# Side-chain replacements in a minibinder for a DUF6876 protein

The target is a bacterial DUF6876 domain-containing protein.

Target sequence: MKKHELNLDQFTGTENYYRYYDMLLTDGAHYLAEKAGCFWLMDVIWSYVISKKWANREDFLTCTLSANNSVGKVVFDDGNDNLLATQEIPYTDFPLNKIRLFIVWNGNQFVVMLPGEY

Starting binder sequence: NREKILKELKKKVKEFLKEKGAKVPEEEVEKFAEVLLKMFEYAEEQKNEKYDKFDLVGNVKRLGKLMLEVDFTEEEAKELIKVFEENR

The two are predicted to dock like this:
């Protein structure tokens, strides 16, 4: 994992969108998924978005993954300190202790992005 | 063919629910089967290295818990995946 050191500061906007189910990933979110090996996190995001029907209820969500000692936790909130859901992750090799993603409704679908791309 | 797969998924889900003694409205079973089918179709569309590393069993179990409040076993999740594979 140290050989896969991430450079997230380069992402201050997006030129492309990548389809993932009925969501879009920005350049930064797609880079993260590929380089950190965390498409599983995009699956978790999709699972909650579809099951909780957030498309009709939320314009802005945050997803925070915390990972310590190969154990993780995913927290969804509305950006206003209101907890919406949590998912325990029994094992993860995610290379950072914490990452935060924004999940933003664009009028048609959710877009998953790094905070610097917002 | 999609309609056939959806019908078989619903049938298998209902069988598992009956075995578990779970009472789930028909509407919710339909929604769950539709979501599973979308997931399986997307996974098949993405047959590549990234797809092979996705945890379909884990995804089925997570969705079962989220949508139906049911804890499917690994074996039950595999059976649901098999329904898609055998009828596609």
């Amino acid at each position: 994992m140290k050989k896969h050191e991430l450079n997230l500061d380069q992402f201050t906007g997006t030129e492309n969108y990548y389809r993932y189910y009925d969501m879009l990933l920005t350049d930064g979110a797609h880079y993260l998924a590929e380089k950190a090996g965390c498409f599983w996190l995009m699956d978790v995001i999709w699972s909650y978005v579809i099951s909780k029907k957030w498309a009709n209820r939320e314009d802005f969500l945050t997803c925070t993954l915390s990972a310590n000692n190969s154990v993780g936790k995913v927290v969804f909130d509305d950006g206003n300190d209101n907890l919406l859901a949590t998912q325990e992750i029994p094992y993860t090799d995610f290379p950072l202790n914490k990452i935060r993603l924004f999940i933003v409704w664009n009028g048609n679908q959710f877009v998953v992005m790094l905070p610097g791309e917002y | 063919n999609r309609e056939k797969i959806l019908k078989e998924l619903k049938k298998k889900v209902k069988e598992f629910l009956k075995e578990k003694g779970a009472k789930v409205p028909e509407e919710e079973v339909e929604k769950f089967a539709e979501v599973l089918l979308k997931m399986f179709e997307y996974a098949e569309e993405q047959k590549n290295e990234k797809y092979d590393k996705f945890d379909l069993v884990g995804n089925v179990k997570r969705l079962g818990k989220l949508m139906l409040e049911v804890d499917f076993t690994e074996e039950e999740a595999k059976e649901l995946i098999k329904v898609f594979e055998e009828n596609r």

Every structure and every effect on binding described here is a computational prediction rather than a measurement.

## Step 1: Positions 38 and 42

Changing lysine 38 to isoleucine and tyrosine 42 to leucine, both in the binder's second helix, increases predicted affinity. Lys38 only grazes target Tyr21, and Ile38 similarly grazes target Trp46. Tyr42 lies against target Tyr20 and Tyr21, whereas Leu42 lies against Tyr21 and Asp22.

Binder Gln46 now reaches target Arg19 and hydrogen-bonds to the Tyr21 backbone, and binder Lys53 meets target Phe39, although binder Val35 and Leu66 give up some contact. The smaller leucine may let its neighbors settle closer, but the credit cannot be divided between the replacements. Both are kept, and this design becomes the parent, the basis for further changes and comparisons.

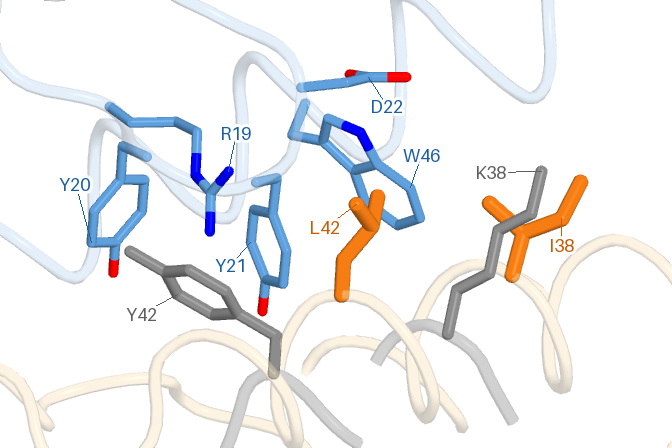
Tyrosine 42 to leucine and lysine 38 to isoleucine, with old side chains gray, new ones orange, and target Arg19, Tyr20, Tyr21, Asp22 and Trp46 blue. In every panel, a dashed line is a polar contact in that particular model; a bond that most other predictions lack is treated as absent in the text.

## Step 2: Positions 49 and 62

Glutamate 49 to leucine with arginine 62 to lysine is computed to be strongly unfavorable. In the parent, loop residue Glu49 forms a salt bridge with target Arg19. Binder Arg62, in the third helix, stretches across target Val44, Ser47 and Tyr48 and hydrogen-bonds to Gln87.

Leucine cannot form a salt bridge, and lysine keeps arginine's charge without its broad guanidinium group. Either loss could matter, but the variant cannot be placed reliably on the target, so its contacts are unknown. The parent stays.

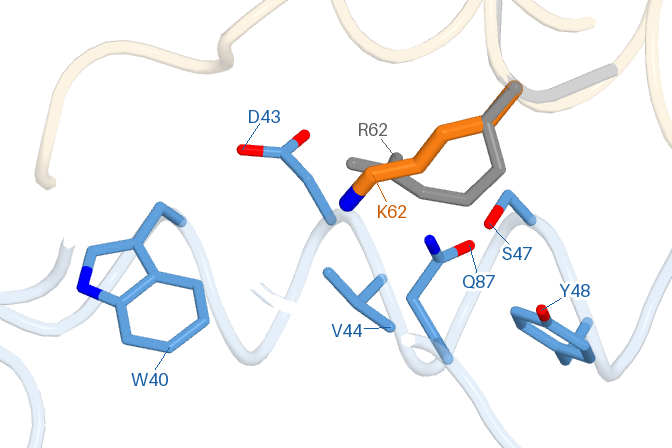
Arginine 62 to lysine, with the variant overlaid on the parent's pose, near target Val44, Ser47, Tyr48 and Gln87.

## Step 3: Position 45

Predicted affinity decreases sharply on changing glutamate 45 to tyrosine. From the binder's second helix, Glu45 forms a salt bridge with target Arg19. Tyrosine still rests against that arginine but offers no negative charge, and the hydrogen bond from binder Asn59 to target Asp43 also disappears. Simple contact seems a poor substitute for charge pairing here, and Glu45 is retained.

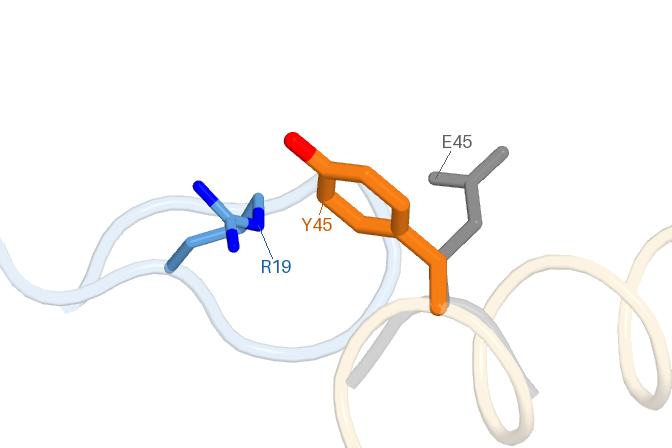
Glutamate 45 to tyrosine beside target Arg19.

## Step 4: Position 63

Leucine 63 to glutamine, in the binder's third helix, brings a large decrease in predicted affinity. Leu63 sits against target Ser47, and glutamine keeps that contact while hydrogen-bonding to the serine's side chain and backbone. However, binder Asp55 and Asn59 lose their hydrogen bonds to target Asp43, and binder Met39 leaves target Tyr21.

An amide must shed water to enter an interface, and its new bonds may not repay that cost or the disturbance elsewhere. The replacement is dropped.

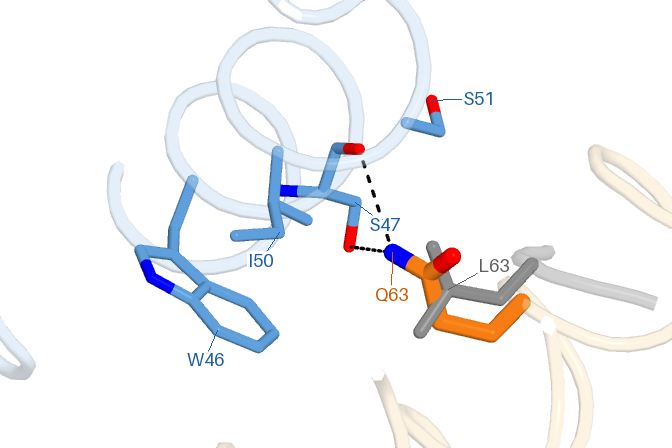
Leucine 63 to glutamine among target Trp46, Ser47, Ile50 and Ser51.

## Step 5: Positions 59 and 67

Together, asparagine 59 to isoleucine and methionine 67 to glutamine greatly decrease predicted affinity. In the parent's third helix, Asn59 hydrogen-bonds to target Tyr21 and Asp43, while Met67 leans on target Ser51. Isoleucine's side chain cannot make those bonds, and glutamine puts a polar group where a nonpolar one was. No dependable bound arrangement emerges to suggest which matters more, and neither is kept.

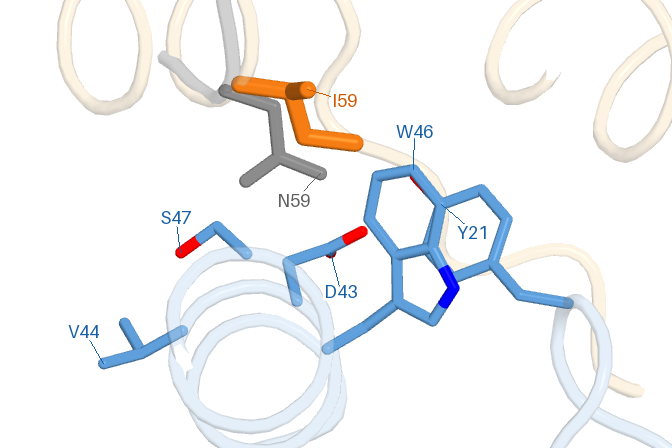
Asparagine 59 to isoleucine, superimposed on the parent's pose, with target Tyr21, Asp43, Val44, Trp46 and Ser47.

## Step 6: Position 39

Methionine 39 to valine is computed to be highly unfavorable. Met39 extends from the binder's second helix to target Tyr21 and Trp46, but the shorter, branched valine reaches only Trp46. Binder Asp55 and Asn59 also stop hydrogen-bonding to target Asp43, and binder Lys53 parts from target Phe39. Since both side chains are hydrophobic, the difference probably lies in reach and shape, or in valine's poorer fit to a helix. Met39 remains.

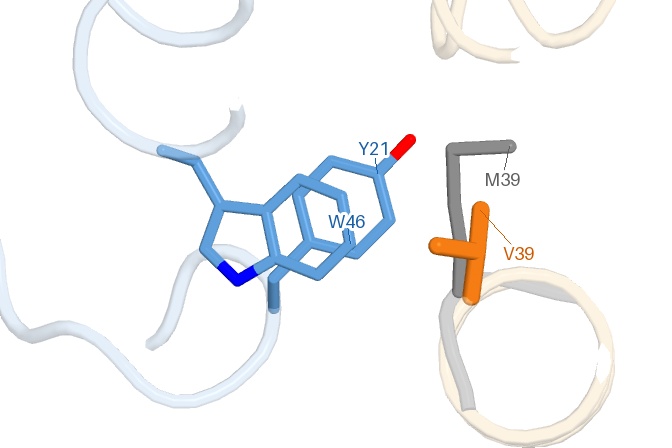
Methionine 39 to valine next to target Tyr21 and Trp46.

## Step 7: Position 55

With aspartate 55 to glutamate, predicted affinity decreases steeply. Asp55, in the binder's loop, nestles against target Asp43 and hydrogen-bonds to it through its own backbone. Glutamate hardly makes contact there, and hydrogen bonds from binder Asn59 to target Asp43 and from binder Arg62 to target Gln87 are lost too. The charge is unchanged, which suggests that the extra methylene upsets the loop's local geometry. The parent keeps Asp55.

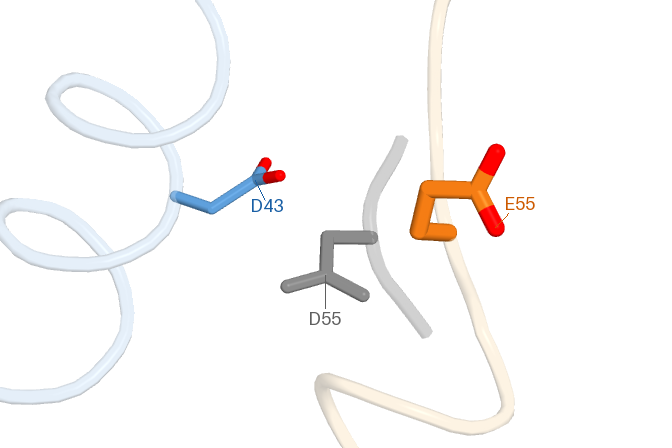
Aspartate 55 to glutamate alongside target Asp43.

## Step 8: Position 42

Changing leucine 42 to lysine is computed to be very unfavorable. Binder Leu42 touches target Tyr21 and Asp22, while lysine retains only Tyr21, and binder Arg62 loses its bond to target Gln87. A nearby aspartate might seem to invite a positive charge, yet no salt bridge appears. The site seems better served by a compact nonpolar group beside the tyrosine ring, and leucine stays.

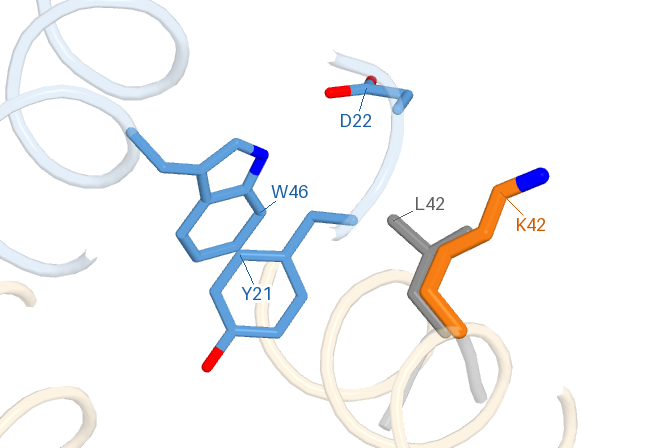
Leucine 42 to lysine with target Tyr21, Asp22 and Trp46.

## Step 9: Position 31

Changing lysine 31 to glutamate increases predicted affinity. In the parent, this second-helix lysine holds its positive charge close to the target's Lys53. Glutamate forms a salt bridge with that same residue, with no other contact changing. Turning repulsion into attraction is the likely explanation. The design carrying Glu31, Ile38 and Leu42 becomes the parent.

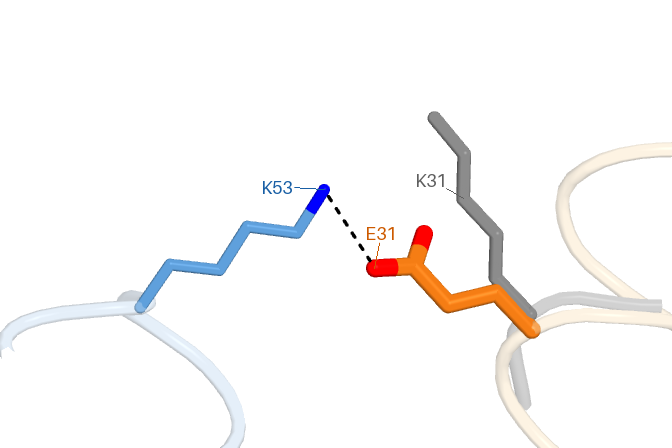
Lysine 31 to glutamate opposite target Lys53.

## Step 10: Positions 54 and 62

A large decrease in predicted affinity follows phenylalanine 54 to leucine combined with arginine 62 to lysine. In the binder's loop, leucine preserves Phe54's contacts with target Tyr20 and Tyr21, but neighboring binder Lys53 lets go of target Tyr20 and Phe39.

In this parent, Arg62 lies along target Val44 and Tyr48 and hydrogen-bonds to Ser47, whereas lysine merely rests on Ser47. Both replacements look conservative, yet either may loosen the fit, and a salt bridge gained between binder Glu49 and target Arg19 does not compensate. Both are discarded.

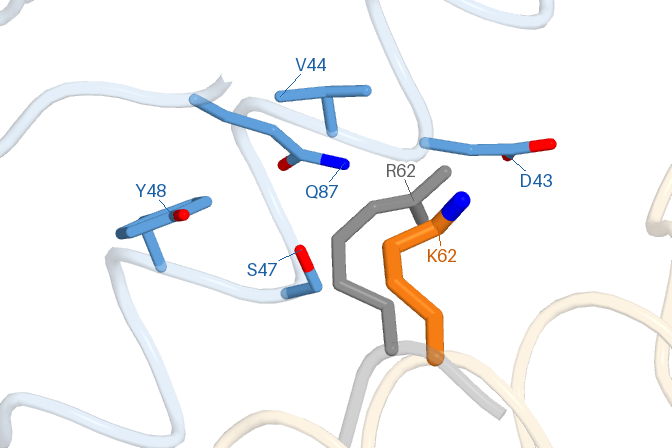
Arginine 62 to lysine amid target Asp43, Val44, Ser47, Tyr48 and Gln87.

## Step 11: Position 46

Glutamine 46 to methionine greatly decreases predicted affinity. Gln46, in the binder's second helix, contacts target Arg19 and Tyr21 and hydrogen-bonds to the Tyr21 backbone. Methionine touches Arg19 and Tyr20 but lacks the amide for that bond. Binder Lys53 also separates from target Tyr20, and binder Asn59 loses its bond to target Asp43. The glutamine, which is retained, plausibly helps align this whole region.

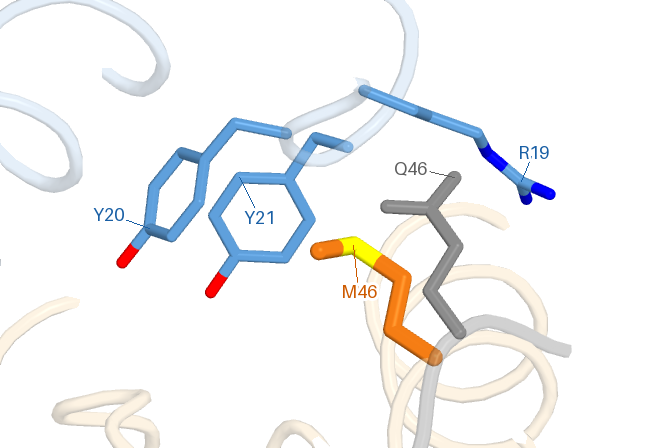
Glutamine 46 to methionine by target Arg19, Tyr20 and Tyr21.

## Step 12: Positions 31 and 43

The combination of glutamate 31 to serine and alanine 43 to arginine is computed to be unfavorable. In the binder's second helix, Glu31's salt bridge to target Lys53 and Ala43's light touch on target Tyr21 both vanish, and neither new side chain finds a lasting partner. Binder Lys53 and Asn59 also lose hydrogen bonds to target Tyr20 and Asp43, respectively. The result fits a useful charge pair at position 31, though the bulky arginine may contribute. The parent is unchanged.

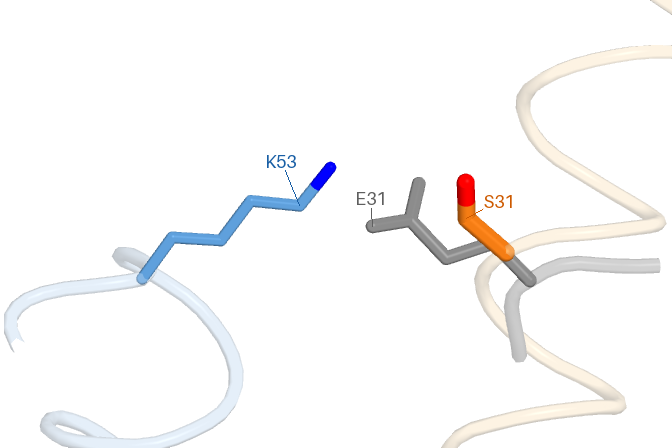
Glutamate 31 to serine near target Lys53.

## Step 13: Position 53

Lysine 53 to arginine leaves predicted affinity about the same. Either residue in the binder's loop contacts target Phe39 and makes a backbone hydrogen bond to target Tyr20. Arginine adds a salt bridge to target Glu34 but no longer lies against Tyr20. The gain and loss may cancel, so an extra salt bridge need not improve a design. Lysine is carried forward.

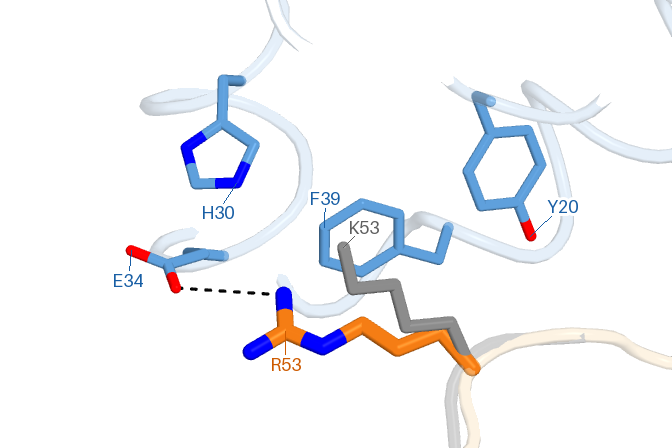
Lysine 53 to arginine with target Tyr20, His30, Glu34 and Phe39.

## Step 14: Positions 62 and 66

Predicted affinity decreases severely when arginine 62 to leucine accompanies leucine 66 to tryptophan. These residues lie a turn apart in the binder's third helix and share target Tyr48, with Leu66 also meeting target Ser51. Leucine cannot reproduce Arg62's hydrogen bond to target Ser47, and tryptophan may crowd the site. This remains conjecture because the variant's position on the target is uncertain. Neither replacement is adopted.

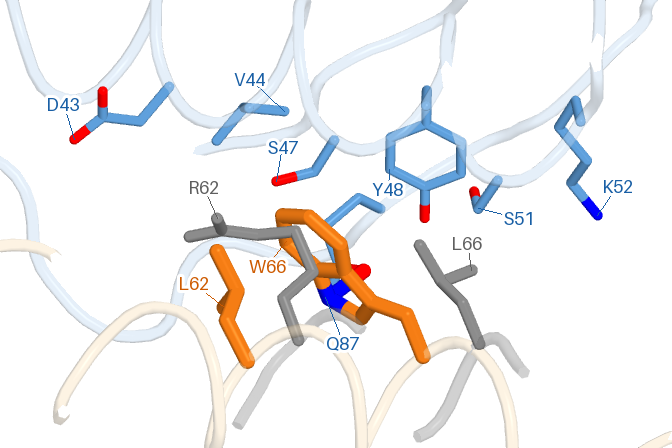
Leucine 66 to tryptophan and arginine 62 to leucine near target Val44, Ser47, Tyr48 and Ser51.

## Step 15: Positions 54 and 63

Phenylalanine 54 to tryptophan plus leucine 63 to phenylalanine is computed to be strongly unfavorable. Binder Trp54 keeps target Tyr21 but loses Tyr20. Binder Phe63 spreads beyond leucine's contact with target Ser47 to Trp46, Ile50 and Ser51.

Despite that wider coverage, binder Lys53 loses its hydrogen bond to target Tyr20, as do binder Asp55 and Asn59 to target Asp43. One or both larger rings may prop the surfaces apart. The parent stands.

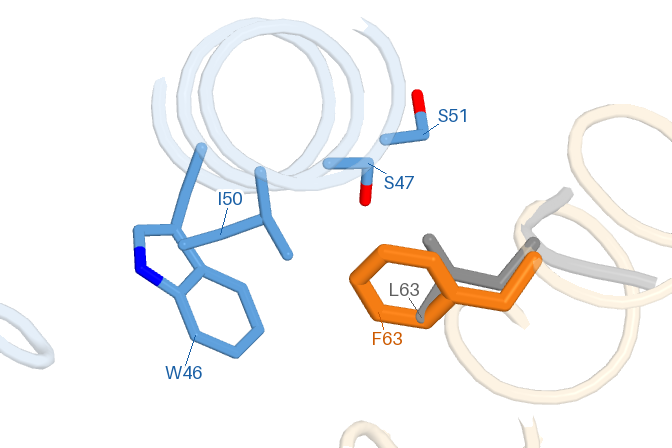
Leucine 63 to phenylalanine against target Trp46, Ser47, Ile50 and Ser51.

## Step 16: Positions 55 and 62

Pairing aspartate 55 to isoleucine with arginine 62 to asparagine sharply decreases predicted affinity. A branched hydrophobe may distort the binder's loop where Asp55 meets target Asp43, and asparagine is probably too short to span target Val44, Ser47 and Tyr48 as Arg62 does. The modelled complex is too uncertain to check either idea, and the pair is set aside.

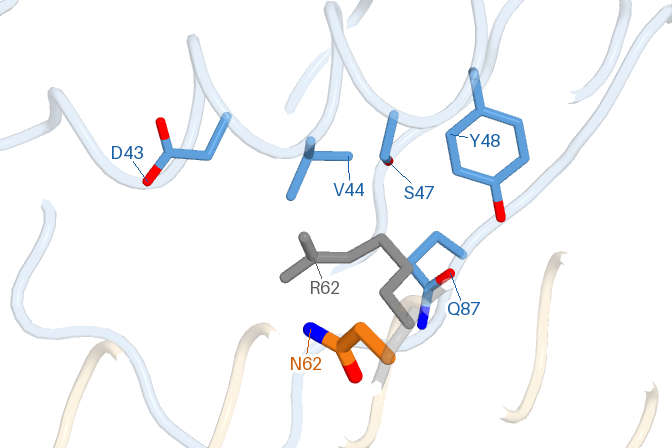
Arginine 62 to asparagine beside target Asp43, Val44, Ser47, Tyr48 and Gln87.

## Step 17: Positions 39 and 45

Methionine 39 to glutamine and glutamate 45 to phenylalanine are jointly computed to be highly unfavorable. The first puts a polar amide where the binder meets target Tyr21 and Trp46, and the second removes the charge that pairs with target Arg19. Steps 3 and 6 suggest both positions are sensitive, but there is no trustworthy placement from which to read new contacts. Both parent residues stay.

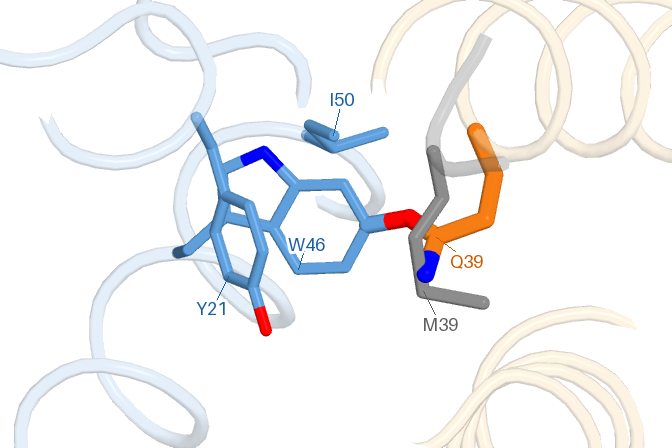
Methionine 39 to glutamine near target Tyr21, Trp46 and Ile50.

## Step 18: Positions 43 and 62

With alanine 43 to methionine and arginine 62 to threonine, predicted affinity decreases greatly. Binder Met43 makes fuller contact with target Tyr21 than alanine does, but Thr62 only brushes target Ser47, giving up arginine's hydrogen bond and its reach to Val44 and Tyr48. The binder's loop also loses backbone hydrogen bonds to target Tyr20 and Asp43. Losing arginine is a plausible cause, though methionine's effect cannot be separated from it. Neither is kept.

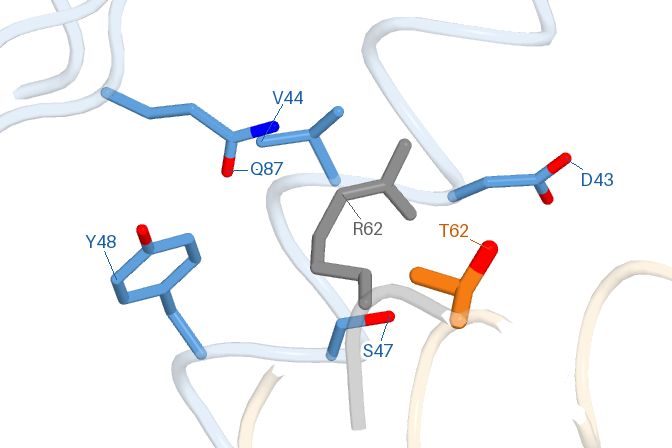
Arginine 62 to threonine among target Asp43, Val44, Ser47, Tyr48 and Gln87.

## The resulting design

The best design is the parent established in step 9. It has higher predicted affinity than the start and a confidently modelled interface, and it carries lysine 31 to glutamate, lysine 38 to isoleucine and tyrosine 42 to leucine.

Final binder sequence: NREKILKELKKKVKEFLKEKGAKVPEEEVEEFAEVLLIMFELAEEQKNEKYDKFDLVGNVKRLGKLMLEVDFTEEEAKELIKVFEENR

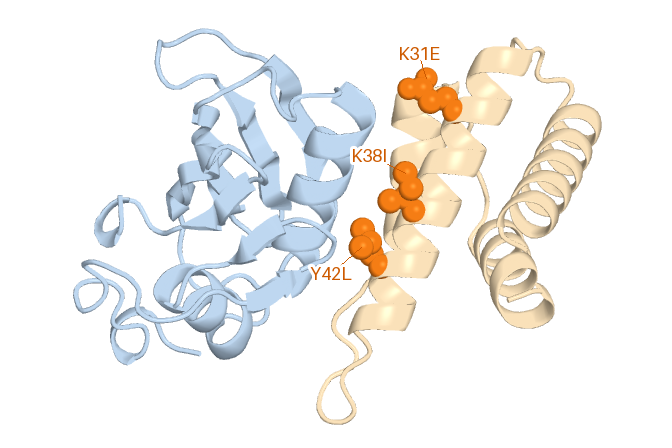
The final complex, with the target pale blue, the binder pale orange and side chains that differ from the start as orange spheres.

## What this target wants from a binder

Along the binder's second helix, the predictions favor acidic residues at 31 and 45, facing target Lys53 and Arg19. Between them, they favor a long, flexible hydrophobe at 39 for target Tyr21 and Trp46, and leucine over lysine at 42. At 46, they prefer an amide that can bond to the target's Tyr21 backbone.

In the binder's loop, lysine or arginine serves at 53, Phe54 covers target Tyr20 and Tyr21, and aspartate is preferred to glutamate at 55. The hydrogen bonds from binder Asp55 and Asn59 to target Asp43 appear worth protecting, since many unfavorable variants lose one or both. In the third helix, the favored design sets Arg62 and the nonpolar Leu63, Leu66 and Met67 against the target helix bearing Val44, Ser47, Tyr48 and Ser51. Every variant lacking Arg62 fares much worse, although each also carries another replacement.

The predictions argue against placing like charges together at 31, shortening 39, making 63 polar, or enlarging 54 and 63 together. They also disfavor gaining a local contact at the expense of the existing hydrogen bonds to target Tyr20, Tyr21 and Asp43.